Interviewer: The target is a pectinesterase inhibitor domain-containing protein from Asteraceae: MLCSFLFLSIHAQTTLIHGTCEICSQQDPLVNYQFCITSLQDASGSRHADIRGLGKISIKLTQKNLTDTRSYIKNLLKNNIKKLNSYVKMRLEDCLELYSDSIADIKRAMDNYKSKHYHEANIQLSSVMEAATTCENGFKEKHKAVTLLTKRNNATFELSVIGLSIMRILQNDAN

The starting nanobody, numbered sequentially along its chain, is: QVQLQESGGGLVQAGGSLRLSCAASGNTASTYIFGWYRQAPGKEREFVAAIFRSGSTKYADSVKGRFTISRDNAKNTVYLQMNSLKPEDTAVYYCASMHYFYWGQGTQVTVSS

Predicted starting complex, target first:
Amino acid sequence: MLCSFLFLSIHAQTTLIHGTCEICSQQDPLVNYQFCITSLQDASGSRHADIRGLGKISIKLTQKNLTDTRSYIKNLLKNNIKKLNSYVKMRLEDCLELYSDSIADIKRAMDNYKSKHYHEANIQLSSVMEAATTCENGFKEKHKAVTLLTKRNNATFELSVIGLSIMRILQNDAN
Amino acid sequence: QVQLQESGGGLVQAGGSLRLSCAASGNTASTYIFGWYRQAPGKEREFVAAIFRSGSTKYADSVKGRFTISRDNAKNTVYLQMNSLKPEDTAVYYCASMHYFYWGQGTQVTVSS
């Protein structure tokens, strides 16, 4: 009985996450289907979330990644000052500013999302998505690939796109 | 909030070139990404190219090296330069503001053998 109930509960929640990620990736080419599945399945509270709850989780995951990445950048600048050429240092400082601004944006996005003000939340989360792209592109200007932040920028981008895609579904249903 | 109007489609021989334009109006300042999609008869609409406000771009594998997306912010216009066209590029091409689901009416591109 307990094993059967747990299996059914996990299967039901997995189906909703899979269904949501399928819709998102079909409607939005920037959504990575497998990343969507993995990120949402591993998140606290996802087992009982409806689609609006999954959107909230995506914003929470984005916020955590933003704060972790800002700390990581600060640590790189603090602990590697002698090893960083001036170009890399300047790009890290640019990214620090972008991530700091994005933390403010994601907090406002969460407040607006909770209030069902999806248009404002969309603008704020879109700004976060763009910040990750801007940060990553700063390192490509001199044709020398610098990948110090690539994984973290990809996570910021992909998490924010999940939230944007879910908000689009919710806006269409509200009509 | 955003209106999109495509132009520049037409008939072209295989190996030829076309430049599509997408004029955007309305609240374009809050649009961080524009895209081009295409739909051939009997197929699902598929992604072609996207451009971010930062200037970053992404392309479908089938068009990399042949197509170039660009943006003129002063004119609020997005372009798709299509070179080395193939018959399989034949489709209605749509401009979109992706996260707001704003679409243009589409412009037909026909590539003859």
């Amino acid at each position: 009985m307990l094993c059967s109930f747990l299996f059914l509960s996990i299967h039901a929640q997995t189906t909703l996450i899979h269904g949501t990620c399928e819709i998102c990736s079909q409607q939005d080419p920037l959504v990575n289907y497998q990343f969507c599945i993995t990120s949402l399945q591993d998140a606290s509270g996802s087992r009982h979330a409806d689609i609006r709850g999954l959107g909230k989780i995506s914003i929470k995951l984005t916020q955590k990644n933003l704060t972790d990445t800002r700390s990581y950048i600060k640590n790189l600048l603090k602990n590697n000052i002698k090893k960083l050429n001036s170009y890399v240092k300047m790009r890290l400082e640019d990214c620090l500013e972008l991530y700091s601004d994005s933390i403010a944006d994601i907090k406002r996005a969460m407040d607006n999302y909770k209030s069902k003000h999806y248009h404002e939340a969309n603008i704020q989360l879109s700004s976060v998505m763009e910040a990750a792209t801007t940060c990553e592109n700063g390192f490509k200007e001199k044709h020398k690939a610098v990948t110090l932040l690539t994984k973290r920028n990809n996570a910021t981008f992909e998490l924010s796109v999940i939230g944007l895609s879910i908000m689009r579904i919710l806006q269409n249903d509200a009509n | 909030q955003v209106q999109l109007q495509e132009s520049g489609g037409g008939l072209v021989q295989a190996g030829g070139s076309l430049r599509l334009s997408c004029a955007a109006s309305g609240n374009t300042a809050s649009t961080y990404i524009f895209g081009w999609y295409r739909q051939a008869p009997g197929k699902e609409r598929e992604f072609v190219a996207a451009i971010f406000r930062s200037g970053s771009t992404k392309y479908a594998d089938s068009v990399k090296g042949r197509f170039t997306i660009s943006r003129d912010n002063a004119k609020n216009t997005v372009y798709l330069q299509m070179n080395s066209l193939k018959p399989e590029d034949t489709a209605v091409y749509y401009c979109a503001s992706m996260h707001y689901f704003y679409w243009g009416q589409g412009t037909q591109v026909t590539v003859s053998s």

Designer: All structures and effects on binding here are computed, so they are informed guesses rather than measurements.

Interviewer: What does H99Y+Y100L do in CDR3?

Designer: It is predicted to be helpful and becomes the running best. Tyr99 keeps histidine's contacts with target Asp28 and Leu164, reaches Leu30, and adds a backbone hydrogen bond to Asn122. Leu100 packs against target Ile123, where tyrosine had no steady partner. Either swap could be responsible.

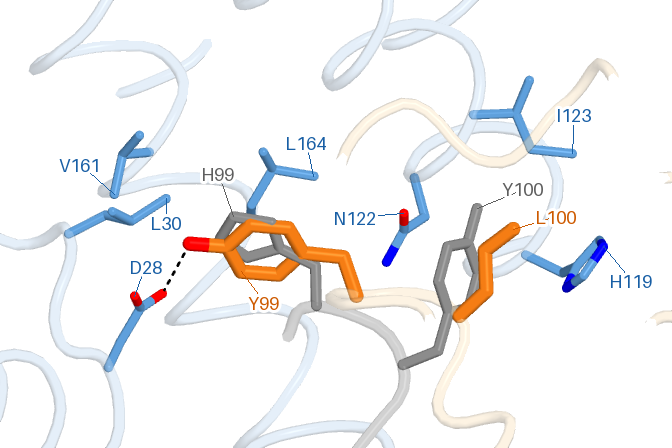
H99Y+Y100L near target Asp28, Leu30, Asn122, Ile123 and Leu164, with old side chains gray, new ones orange and target residues blue. Dashes in these pictures mark polar contacts in a single prediction; the text counts only contacts that most of the models share.

Interviewer: And F52L+M98Q?

Designer: Predicted affinity is lower, so neither is kept. In CDR2, Leu52 retains target Met129 and trades Leu30 and Phe157 for Thr133. In CDR3, polar Gln98 loses methionine's contact with target Pro29. Reduced hydrophobic packing may be the cost.

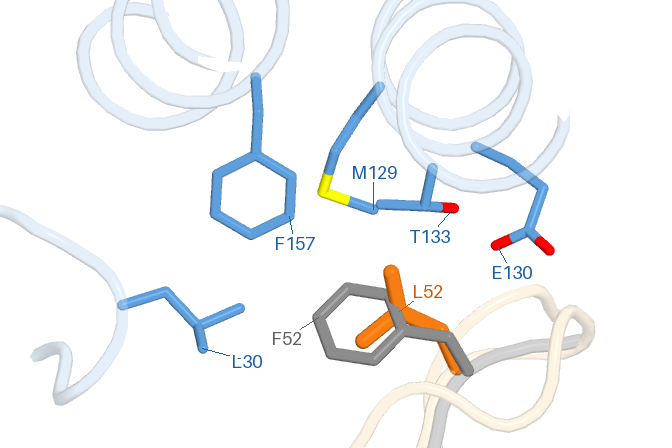
F52L beside target Leu30, Met129, Thr133 and Phe157.

Interviewer: What about I33P in CDR1?

Designer: That is predicted to be very harmful. Ile33 rested against target Met129, and with proline the model finds no reliable binding arrangement. Proline's ring and missing backbone hydrogen may distort the loop.

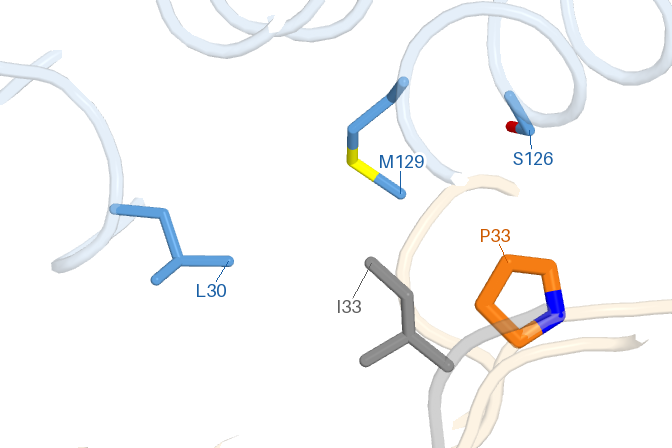
I33P near target Leu30, Ser126 and Met129.

Interviewer: How does F52L+S54H+K58S fare?

Designer: Predicted affinity is much lower. Ser54 hydrogen-bonded to target Glu130, Thr133 and Asn137, which the bulkier histidine only grazes. Ser58 loses lysine's hydrogen bond to the target's Pro29 backbone, and Leu52 holds only Thr133. CDR2 seems to loosen throughout.

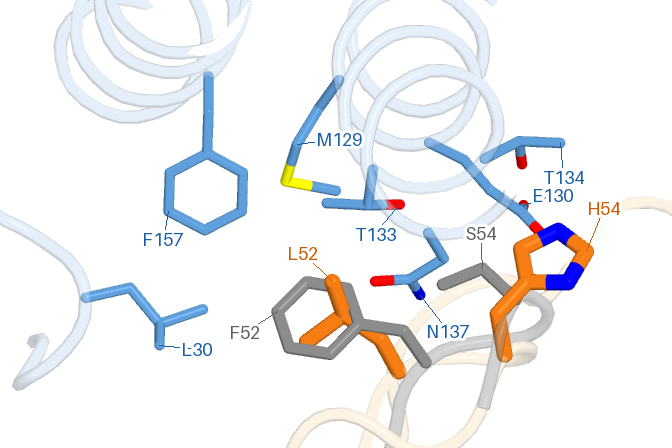
F52L and S54H near target Met129, Glu130, Thr133 and Asn137.

Interviewer: What happens with F52N+Y99L?

Designer: The pair is predicted to be very harmful, leaving no dependable placement. Asparagine puts a polar group where Phe52 met target Leu30, Met129 and Phe157, and leucine lacks Tyr99's hydroxyl for bonding to target Asp28. Either might be enough.

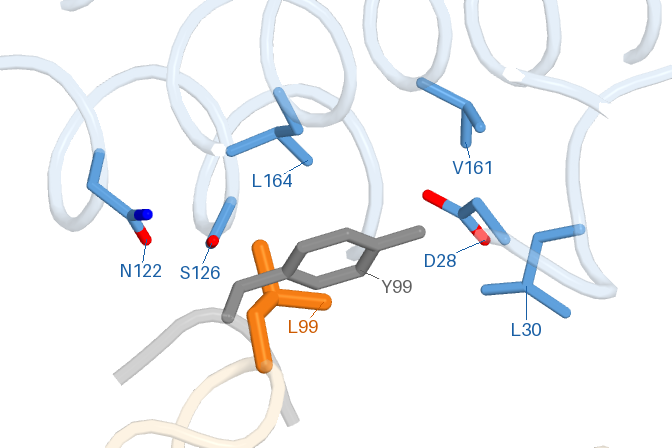
Y99L laid onto the earlier design's pose, near target Asp28, Leu30 and Leu164.

Interviewer: And S54D+S56L+Y99L?

Designer: Predicted affinity falls sharply, and the complex is uncertain. Asp54 would bring negative charge near target Glu130, Leu56 cannot make serine's side-chain hydrogen bond to target Asn137, and Tyr99 is gone again. Their effects cannot be separated.

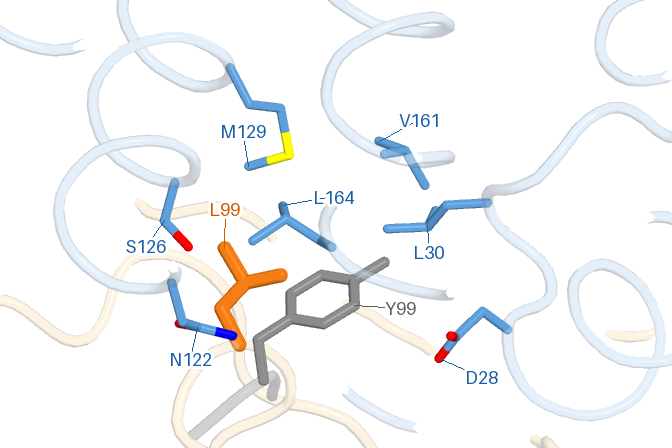
Y99L near target Asp28, Leu30, Asn122 and Leu164.

Interviewer: What does F101I do in CDR3?

Designer: It is predicted to be very harmful. Isoleucine still touches target Arg168, as phenylalanine did, but elsewhere binder Ser30 loses target Ile123 and binder Ser56 loses its bond to target Asn137. The nanobody may shift, though the local contacts don't explain why.

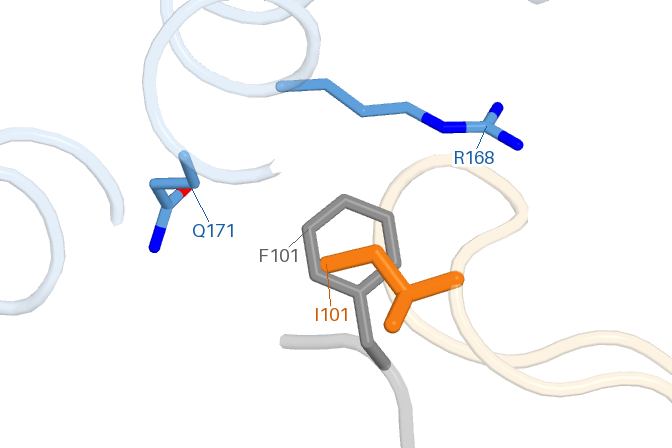
F101I beside target Arg168 and Gln171.

Interviewer: How about S30I in CDR1?

Designer: Predicted affinity is higher, making this the running best. Both the old and new residues touch target Ile123, but isoleucine probably offers that hydrophobic side chain a better partner than small, polar serine.

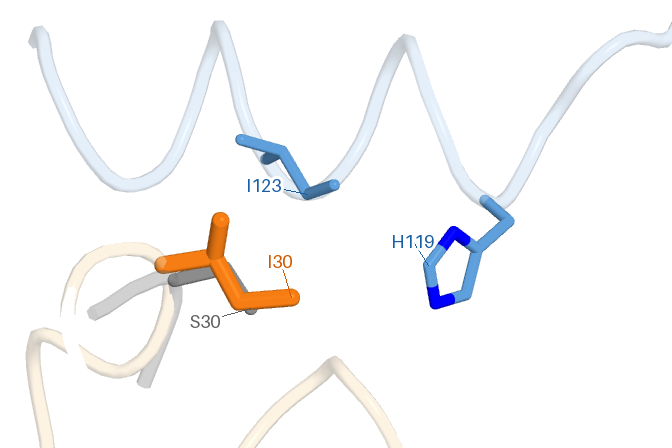
S30I beside target His119 and Ile123.

Interviewer: What comes of R53Y+S56R?

Designer: This design is predicted to be very harmful, with no convincing fit. Arg53 lay against target Glu130, so tyrosine removes a potentially favorable charge pairing. Arg56 may also be too long where serine hydrogen-bonded to target Asn137.

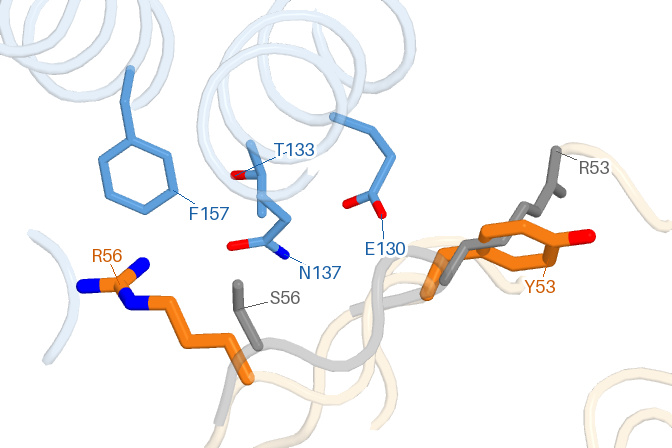
R53Y+S56R near target Glu130, Thr133 and Asn137.

Interviewer: And F52Y+L100T?

Designer: Predicted affinity is far lower, and the nanobody cannot be placed reliably. Tyrosine adds a hydroxyl where Phe52 met target Leu30, Met129, Thr133 and Phe157, while threonine replaces the leucine against target Ile123. Added polarity could hurt at either mostly hydrophobic spot.

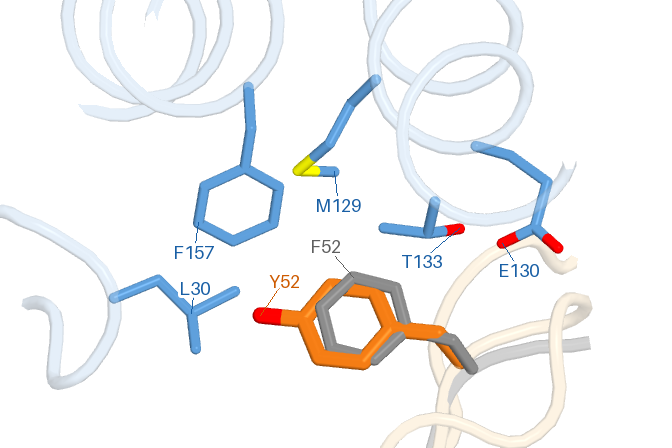
F52Y laid onto the earlier design's pose, near target Leu30, Met129 and Phe157.

Interviewer: What about Y32E+S54P+Y99F?

Designer: Together they are predicted to be very harmful, and no trustworthy complex emerges. Tyr32 covered target Ser126, Ser127 and Glu130, and the last could repel glutamate. Pro54 restricts a backbone that hydrogen-bonded to the target, and Phe99 has no hydroxyl for target Asp28.

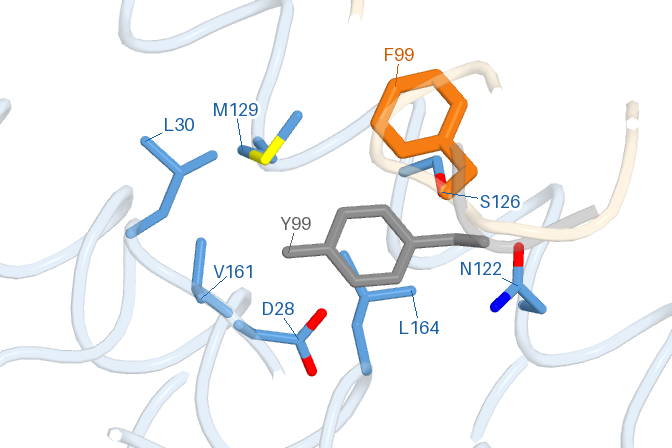
Y99F near target Asp28, Leu30, Met129 and Leu164.

Interviewer: How does S54D+F101W turn out?

Designer: Predicted affinity is much lower. Trp101 spreads beyond target Arg168 onto Tyr118, His119, Asn122, Met167 and Gln171. But Asp54 sits close to the like charge of target Glu130, binder Arg53 leaves that glutamate, and binder Tyr32 loses target Ser126 and Ser127. Repulsion or a shifted fit may outweigh the extra contact.

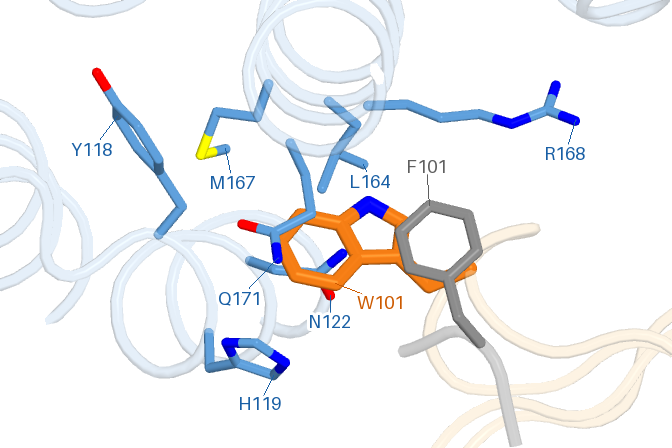
F101W among target Tyr118, His119, Asn122, Met167, Arg168 and Gln171.

Interviewer: And M98F+L100F?

Designer: Those swaps are predicted to be harmful. Phe98 keeps methionine's contacts with target Pro29 and Leu30, while Phe100 leaves target Ile123 for His119 and Asn122. Binder Phe52 also loses target Met129, and binder Arg53 loses target Glu130, so the rings may nudge CDR2 away.

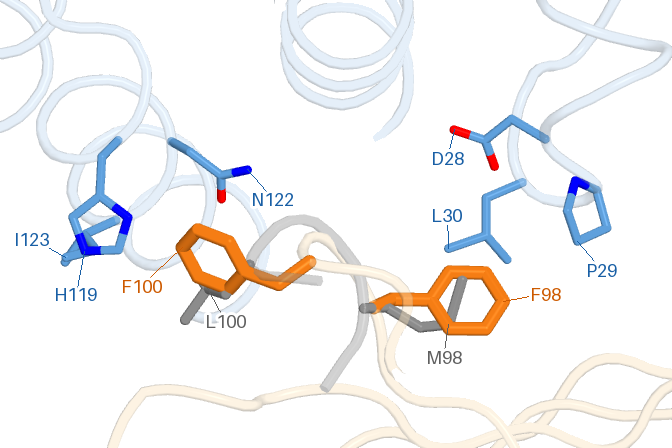
M98F+L100F near target Pro29, Leu30, His119, Asn122 and Ile123.

Interviewer: What does I33V+F52L+S56N do?

Designer: It is predicted to be helpful, and all three join the running best. Val33 stays against target Met129. Asn56 preserves the hydrogen bond to target Asn137 and adds packing on Thr133. Leu52 gives up target Leu30 and Phe157, and binder Ser54 and Lys58 lose hydrogen bonds, so the contacts explain the gain poorly. Still, Leu52 works in this company, after appearing in designs that fared worse.

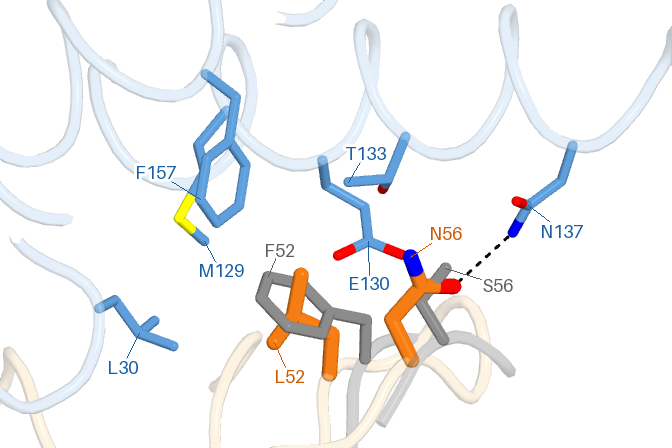
F52L and S56N near target Met129, Thr133, Asn137 and Phe157.

Interviewer: What about S54A+F101Q?

Designer: Predicted affinity is higher, and both carry forward. Ala54 lacks serine's hydroxyl but keeps the backbone bond to target Glu130 and packs against Thr133. Gln101 keeps target Arg168 while losing Gln171, so that position can do without a ring. Binder Leu52 gains target Phe157, and binder Leu100 leaves target Ile123. Neither swap can be credited alone.

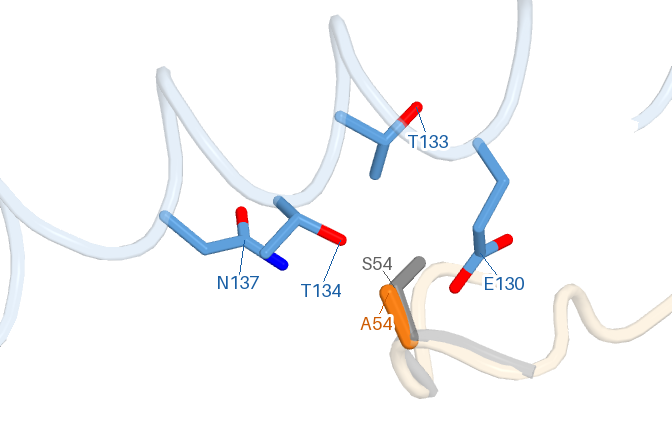
S54A near target Glu130, Thr133, Thr134 and Asn137.

Interviewer: And R53K+A54W?

Designer: The pair is predicted to be very harmful. Lys53 keeps the positive charge but hardly reaches target Glu130, which arginine lay against. Trp54 touches that glutamate but loses alanine's backbone bond to it and the packing on target Thr133. Tryptophan is probably too bulky here.

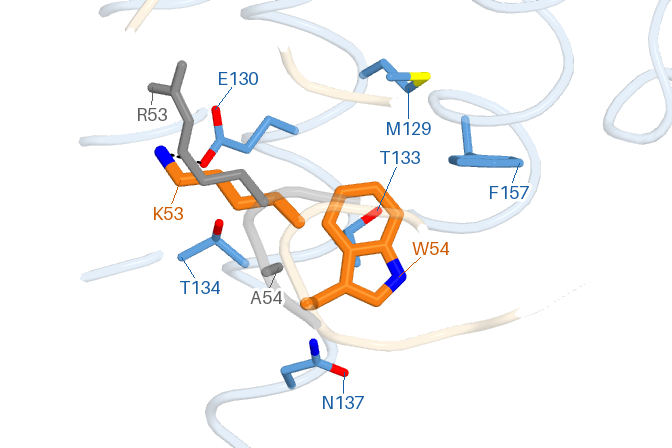
R53K+A54W near target Met129, Glu130 and Thr133.

Interviewer: Which design is best overall?

Designer: The one carrying S30I+I33V+F52L+S54A+S56N+H99Y+Y100L+F101Q. Its predicted affinity is far higher than the starting nanobody's, and its interface is modelled with confidence.

Its sequence is: QVQLQESGGGLVQAGGSLRLSCAASGNTAITYVFGWYRQAPGKEREFVAAILRAGNTKYADSVKGRFTISRDNAKNTVYLQMNSLKPEDTAVYYCASMYLQYWGQGTQVTVSS

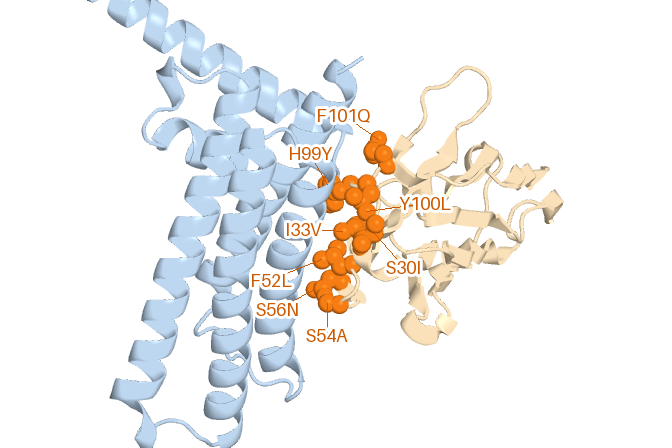
The whole final complex, with the target pale blue, the binder pale orange and side chains that differ from the start as orange spheres.

Interviewer: What does this target want from a binder?

Designer: The predictions favor hydrophobic side chains along its helices: binder Ile30 against target Ile123, Val33 against Met129, and Leu52 against Thr133 and Phe157. Around target Glu130, they favor binder Tyr32, Arg53 and a small residue at 54 whose backbone can hydrogen-bond. A compact polar residue at binder position 56 suits target Asn137.

In CDR3, they favor Tyr99, which bonds to target Asp28 and packs against Leu30 and Leu164, flanked by Met98 and Leu100, with Gln101 against target Arg168. Binder Phe47 and Lys58 join Met98 around target Pro29.

The predictions argue against proline at binder position 33 and isoleucine at 101, each harmful alone. Less certainly, since these swaps came in combinations, they disfavor negative charge near target Glu130, bulk at binder position 54, polar groups at 52, and replacing Arg53 or Tyr99.